A phenylalanine near the target's C-terminus stood out in a binding site lined with hydrophobic and basic side chains. The target was an initiator Rep protein WH1 domain-containing protein from Planococcus, possibly represented by a single domain. All structures and effects described here came from prediction, and real binding may differ.

Target sequence: MGVFILEHQIINEGKYMMEIYQGNALTEMEKKIIFIVASLVNKTDQEDQTYELPIDELYRFLELEGLNSHLQFKEIIDELMSKVVEIPREDGGWLMTHWLASVKYIKDTEVIQFTFSSKLMPYFLQLKRYLFNCKS

Starting minibinder sequence: ERERRIEEKAERFIEELRKRYGEVDEEDERRIRELLAKGGAEAFEELLQLARKYASKVVDPDDEDKLFDAFDFAIKEFLEALRAQ

Here is the predicted structure of the unmutated complex.
Amino acid sequence: MGVFILEHQIINEGKYMMEIYQGNALTEMEKKIIFIVASLVNKTDQEDQTYELPIDELYRFLELEGLNSHLQFKEIIDELMSKVVEIPREDGGWLMTHWLASVKYIKDTEVIQFTFSSKLMPYFLQLKRYLFNCKS
Amino acid sequence: ERERRIEEKAERFIEELRKRYGEVDEEDERRIRELLAKGGAEAFEELLQLARKYASKVVDPDDEDKLFDAFDFAIKEFLEALRAQ
Repeated sequence: MGVFILEHQIINEGKYMMEIYQGNALTEMEKKIIFIVASLVNKTDQEDQTYELPIDELYRFLELEGLNSHLQFKEIIDELMSKVVEIPREDGGWLMTHWLASVKYIKDTEVIQFTFSSKLMPYFLQLKRYLFNCKS
Repeated sequence: ERERRIEEKAERFIEELRKRYGEVDEEDERRIRELLAKGGAEAFEELLQLARKYASKVVDPDDEDKLFDAFDFAIKEFLEALRAQ
């Protein structure tokens, strides 16, 4: 009784987010931003965790330079934050969200703060693991 | 000053690799210094590959928690090197 769809059962929700990351929905700069944010995530993080980088160090990571670096970064963030992520759930439902919930520039300390929905925590942890295990 | 800070970070990274995972090839030591000085996303990815190379010698490849710890070490050290520049 019953037919199993084994291929569907082995695909988990976190692997779906990895497949979206690997596709062509994100530009290369957007992928680098998601990469550094995912790298900062830890299992012990709190629900309201923020992730900070000094803006100079972030720009070195992204290889942004020149007089237009701030404008370029803001345009990249604007585009990234406009993109919807849909994650099909194994219970038959779905989750619609964005990669990041907020990006804040604090001029006085010259840092960028990133947040994302706590509902994405397990997916970011899985993305972190995948990106570091599967790089050839 | 910048070169001195990068060299201090590279030596610390190499010492931690030795402590955790055993001897580090001289060629890999030179590459680590280059990557920490260069910075950027591609240097970061290559540095993670080097950390994985050494962790794989002693960590069970099926032990994801221990592999994850190796990547956290490398991530933390790379970010500290970015801050030193």

The binder initially engaged the target through helices 3 and 4.

## Variant 1

With Glu64→Arg and Asp72→Glu, the binder ended up with far worse predicted binding. In helix 4, Glu64 and Asp72 had formed salt bridges with the target's Arg129 and Lys128, respectively. The variant could not be placed reliably; repulsion between the arginines was a plausible contributor.

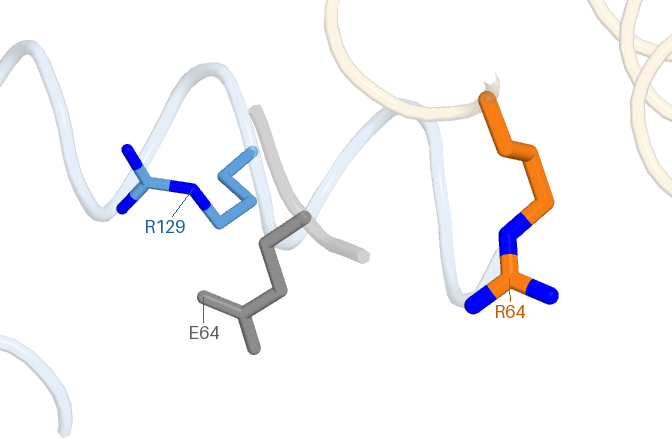
Glu64→Arg overlaid on the earlier pose near Arg129, with the old side chain gray, the new one orange and target residues blue. In every panel, a dashed line is a polar contact in that particular model; the text counts only contacts that most of the models share.

## Variant 2

The variant combining Asp65→Gly and Phe68→Asp had far weaker computed binding than the starting design, and no dependable pose. Asp65 had paired with target Lys43, while Phe68 had rested against Arg129. Glycine cannot form that salt bridge and may also have loosened helix 4.

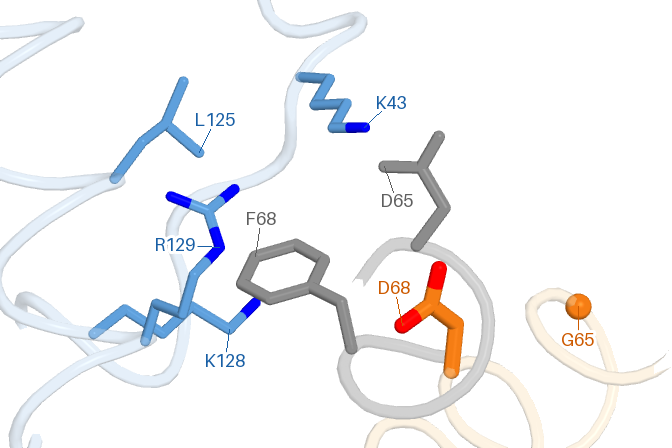
Asp65→Gly and Phe68→Asp overlaid on the earlier pose near Lys43, Lys128 and Arg129.

## Variant 3

Glu64→His and Arg83→Val were evaluated together, and the binding prediction was strongly unfavorable. The replacements removed the charges that had paired helix 4 with target Arg129 and Glu57. Either loss could have mattered, but the new pose was uncertain.

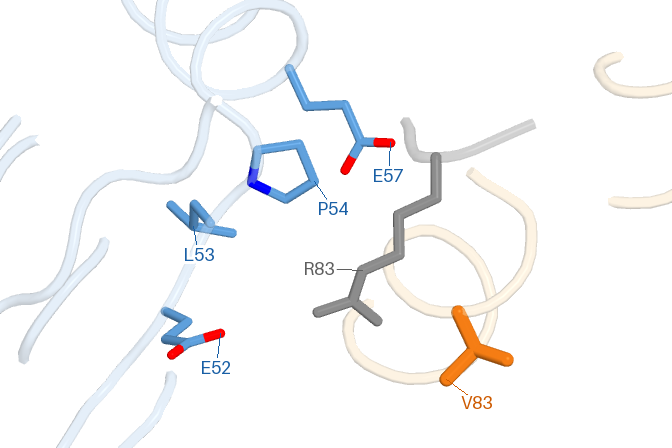
Arg83→Val overlaid on the earlier pose near Leu53 and Glu57.

## Variant 4

When Phe71→Tyr and Asp72→Gln were made, the binder was predicted to bind worse. Phe71 had packed against target Phe132, where an added hydroxyl may have fitted poorly, and glutamine lacked the charge that had attracted Lys128. No reliable pose emerged.

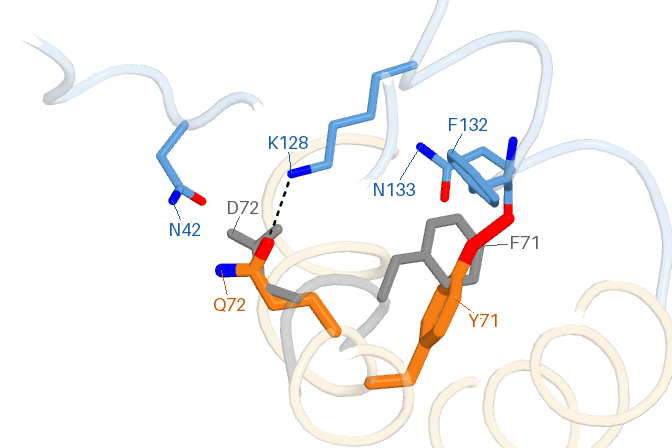
Phe71→Tyr and Asp72→Gln near Asn42, Lys128 and Phe132.

## Variant 5

Once the binder took on Leu48→Phe, its expected engagement was severely impaired, and its placement became uncertain. Leu48, in helix 3, had leaned on target Phe132. This single replacement preserved hydrophobicity, suggesting that the ring's size or shape was unsuitable.

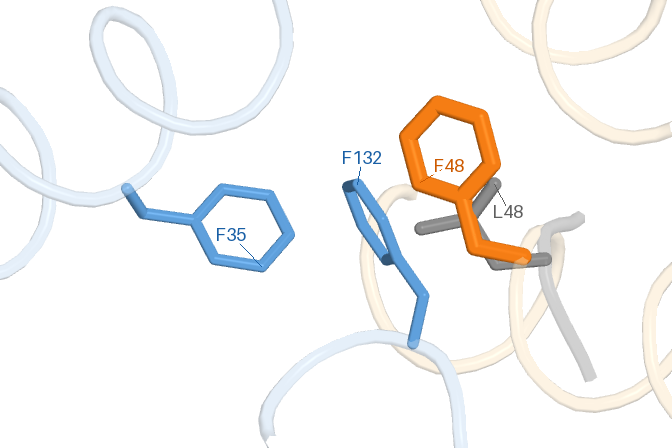
Leu48→Phe near Phe35 and Phe132.

## Variant 6

The model suggested that Ala41→Ser with Gln85→Ile left affinity far lower, without a settled pose. Ala41 had nestled against target Lys32 and Phe61, sharing a backbone hydrogen bond with the latter, whereas terminal Gln85 had only grazed Arg60. A hydroxyl at the closely packed position seemed the likelier problem.

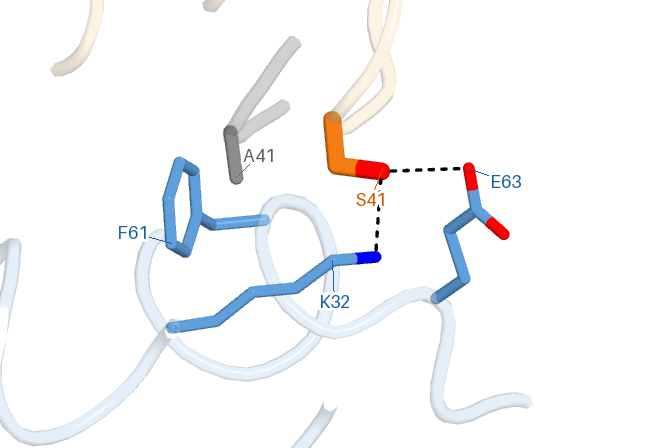
Ala41→Ser near Lys32, Phe61 and Glu63.

## Variant 7

As for Leu48→Ser with Phe68→Tyr, predicted binding ended up much worse. The original side chains had covered target Phe132 and Arg129, respectively. Small, polar serine probably could not replace leucine's hydrophobic surface, although no trustworthy pose was available to check this.

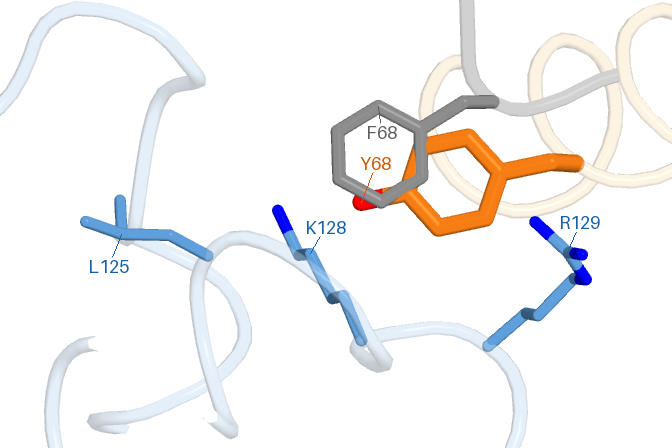
Phe68→Tyr near Leu125, Lys128 and Arg129.

## Variant 8

The Leu67→Met variant had computed binding on par with the starting design. Neither side chain at this helix 4 position touched the target consistently, which may explain the tolerance, although binder Phe78 lost contact with target Phe61. The replacement was not retained.

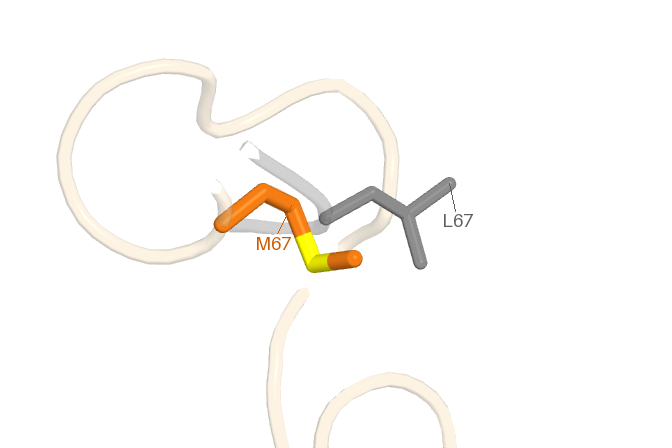
Leu67→Met, with no target residue close enough to be drawn.

## Variant 9

Evaluation of Asp72→His with Leu82→Tyr gave a strongly unfavorable binding prediction and an unresolved pose. Histidine gave up the negative charge facing target Lys128. Leu82 had lain against Glu57 and Phe61 with its backbone hydrogen-bonded to Arg60, an arrangement that tyrosine may have crowded.

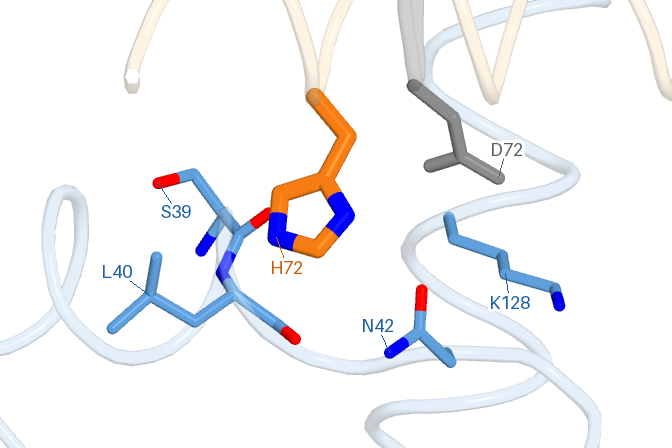
Asp72→His near Ser39, Asn42 and Lys128.

## Variant 10

When Leu48→Trp and Leu79→Asp were introduced, the binder was expected to bind far worse. The leucines had contacted target Phe132 and Leu53, respectively. The variant had no credible pose, perhaps because tryptophan was too bulky or aspartate put a charge against a hydrocarbon surface.

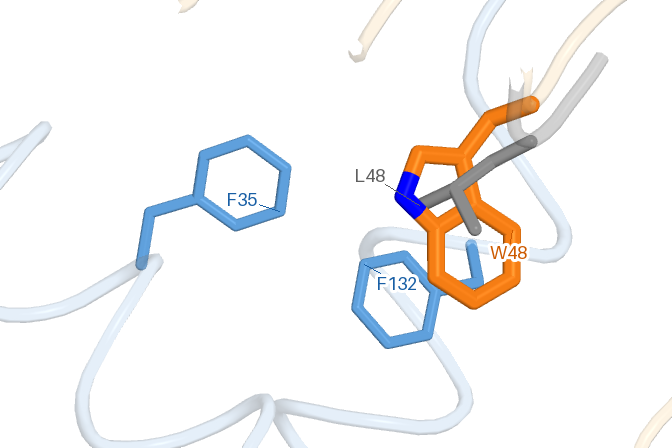
Leu48→Trp overlaid on the earlier pose near Phe35 and Phe132.

## Variant 11

After the binder took on Phe44→Leu and Phe71→Ala, its modelled engagement was greatly enhanced. In helix 3, Leu44 kept contact with target Phe35 and Phe61 but no longer reached Ser39. Ala71 still met Phe132, and binder Ala41 gained contact with Phe35. Smaller side chains may have let the helices seat more comfortably, though neither replacement was tested alone. This became the best design so far.

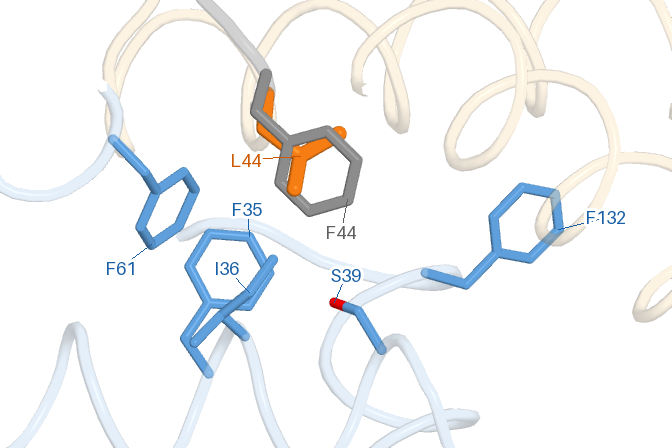
Phe44→Leu near Phe35, Ser39 and Phe61.

## Variant 12

The model suggested that Phe68→Asp raised affinity far above that of the best design so far. The ring had lain against target Lys128 and Arg129; aspartate instead formed a salt bridge with Arg129, apparently a better match for this basic patch. Its poor showing in variant 2 may therefore have reflected Asp65→Gly or the earlier background. Asp68 was carried forward.

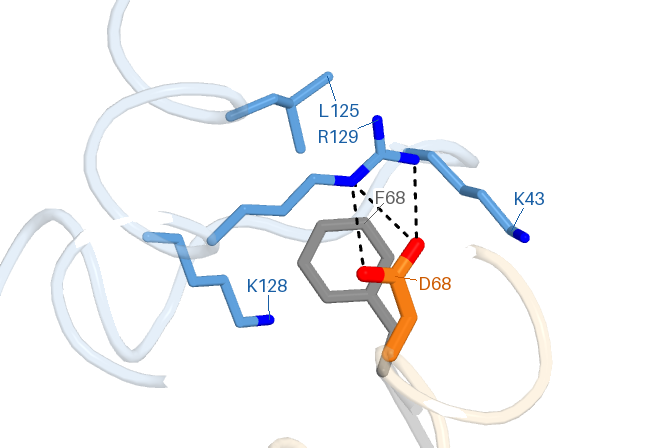
Phe68→Asp near Lys43, Lys128 and Arg129.

## Variant 13

With Ile75→Val, the binder ended up with worse predicted binding. Both helix 4 side chains touched target Ser39, but the shorter valine may have filled the space less well. New contacts elsewhere, including binder Gln49 with target Ser136 and Leu79 with Leu53, did not compensate. Ile75 stayed.

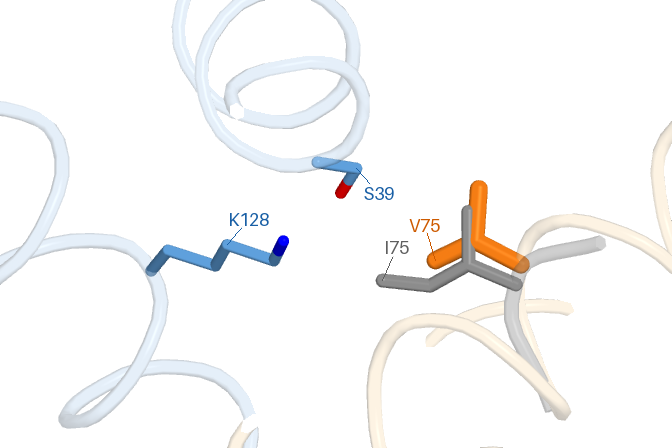
Ile75→Val near Ser39 and Lys128.

## Variant 14

For the variant bearing Leu48→Phe and Arg52→Ile, computed binding was far weaker than that of the best design so far. Both helix 3 positions still contacted target Phe132, and Phe48 retained Phe35, but isoleucine lost arginine's hydrogen bond to Asn133. The Ala41 backbone bond to target Phe61 and the Glu42 salt bridge to Lys32 also disappeared, suggesting that the helix had shifted.

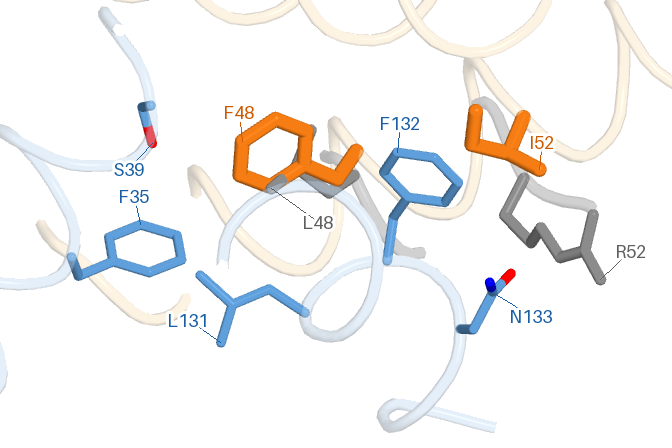
Leu48→Phe and Arg52→Ile near Phe35, Phe132 and Asn133.

## Variant 15

Lys9→Ile and Asp72→Asn were assessed jointly, and the binding prediction was favorable. Position 9, in helix 1, made no consistent target contact before or after. Asn72 exchanged the salt bridge to target Lys128 for hydrogen bonds to Asn42 and Lys128, while binder Ala41 lost contact with Phe35. The amide, able to donate and accept hydrogen bonds, may have suited these neighbors, but its contribution was not isolated. Both replacements were retained.

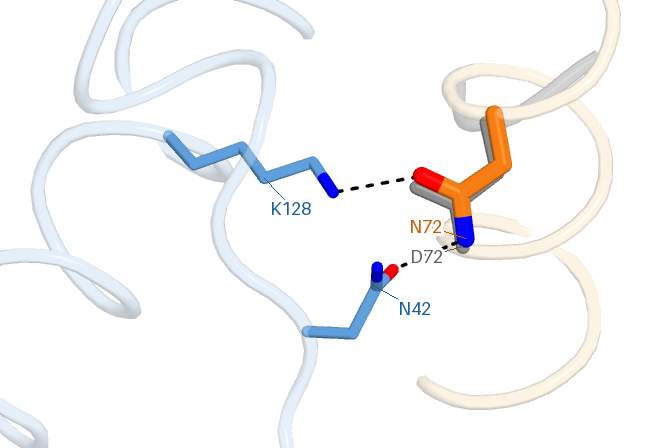
Asp72→Asn near Asn42 and Lys128.

## Variant 16

When Leu44→Glu and Arg52→Glu were made, the binder was predicted to bind far worse, with no reliable placement. Leu44 had covered target Phe35 and Phe61, where burying a carboxylate would probably be costly. Arg52 had lain along Phe132 and hydrogen-bonded to Asn133, a role glutamate might not reproduce.

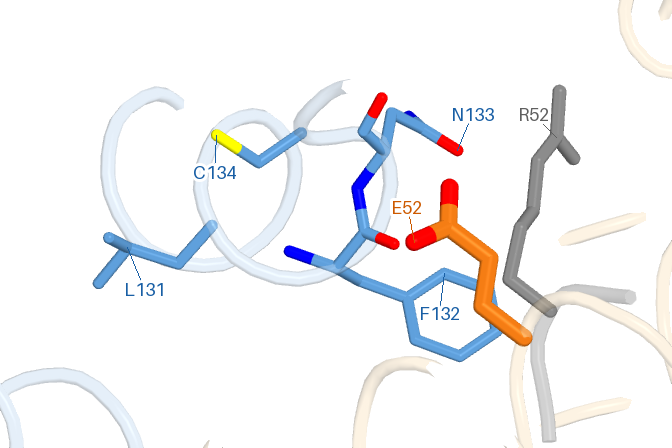
Arg52→Glu overlaid on the earlier pose near Phe132 and Asn133.

## Variant 17

Once the binder took on Gln49→Leu and Phe78→Tyr, its expected engagement was impaired. Gln49, in helix 3, had only brushed the target's tail, whereas leucine packed against Cys134. Position 78, in helix 4, met Phe61 with either ring. These contacts did not explain the decline, and neither replacement was kept.

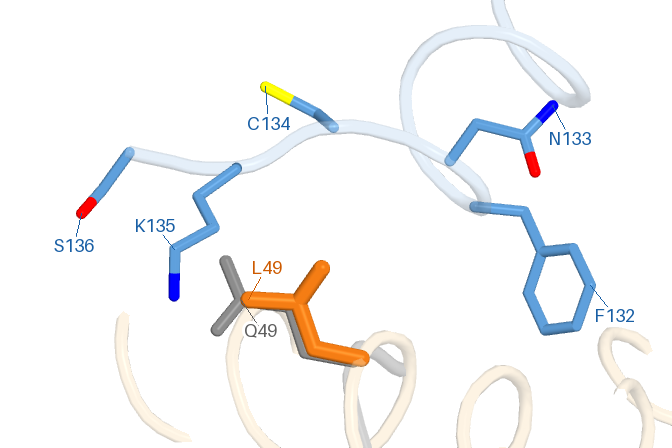
Gln49→Leu near Cys134, Lys135 and Ser136.

## Final design and target preferences

Variant 15 was the best overall, carrying Lys9→Ile, Phe44→Leu, Phe68→Asp, Phe71→Ala and Asp72→Asn. Its interface was modelled with confidence, and its predicted binding far exceeded that of the starting design.

Final sequence: ERERRIEEIAERFIEELRKRYGEVDEEDERRIRELLAKGGAEALEELLQLARKYASKVVDPDDEDKLDDAANFAIKEFLEALRAQ

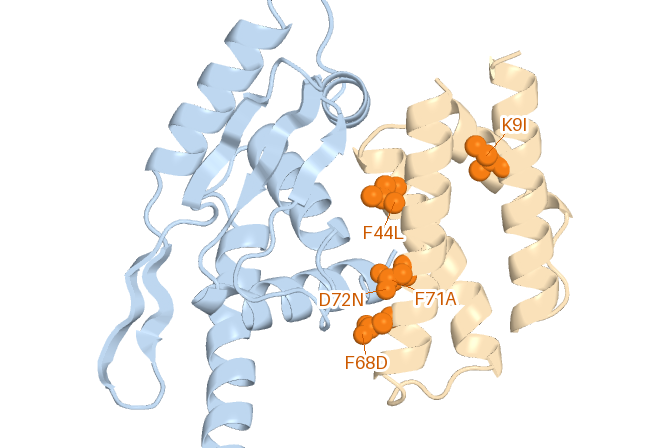
The final complex, with the target pale blue, the binder pale orange and side chains differing from the start as orange spheres.

The predictions favored compact nonpolar side chains against the target's Phe35, Phe61 and Phe132: alanine at binder positions 41 and 71, and leucine at 44 and 48. Phe78 and Ile75 extended this packing over target Phe61 and Ser39. The basic patch was matched by acids, with binder Glu64 and Asp68 facing Arg129 and Asp65 facing Lys43, while Asn72 bridged Asn42 and Lys128. At the edges, the favored design kept Arg52 against target Asn133, Glu42 against Lys32, and Leu82 and Arg83 against Glu57.

The clearest changes to avoid were an aromatic ring at binder position 48 and shortening Ile75. Evidence from paired replacements also argued, less firmly, against polar groups facing the target's phenylalanines and against removing or reversing the charges at binder positions 52, 64, 65 and 83.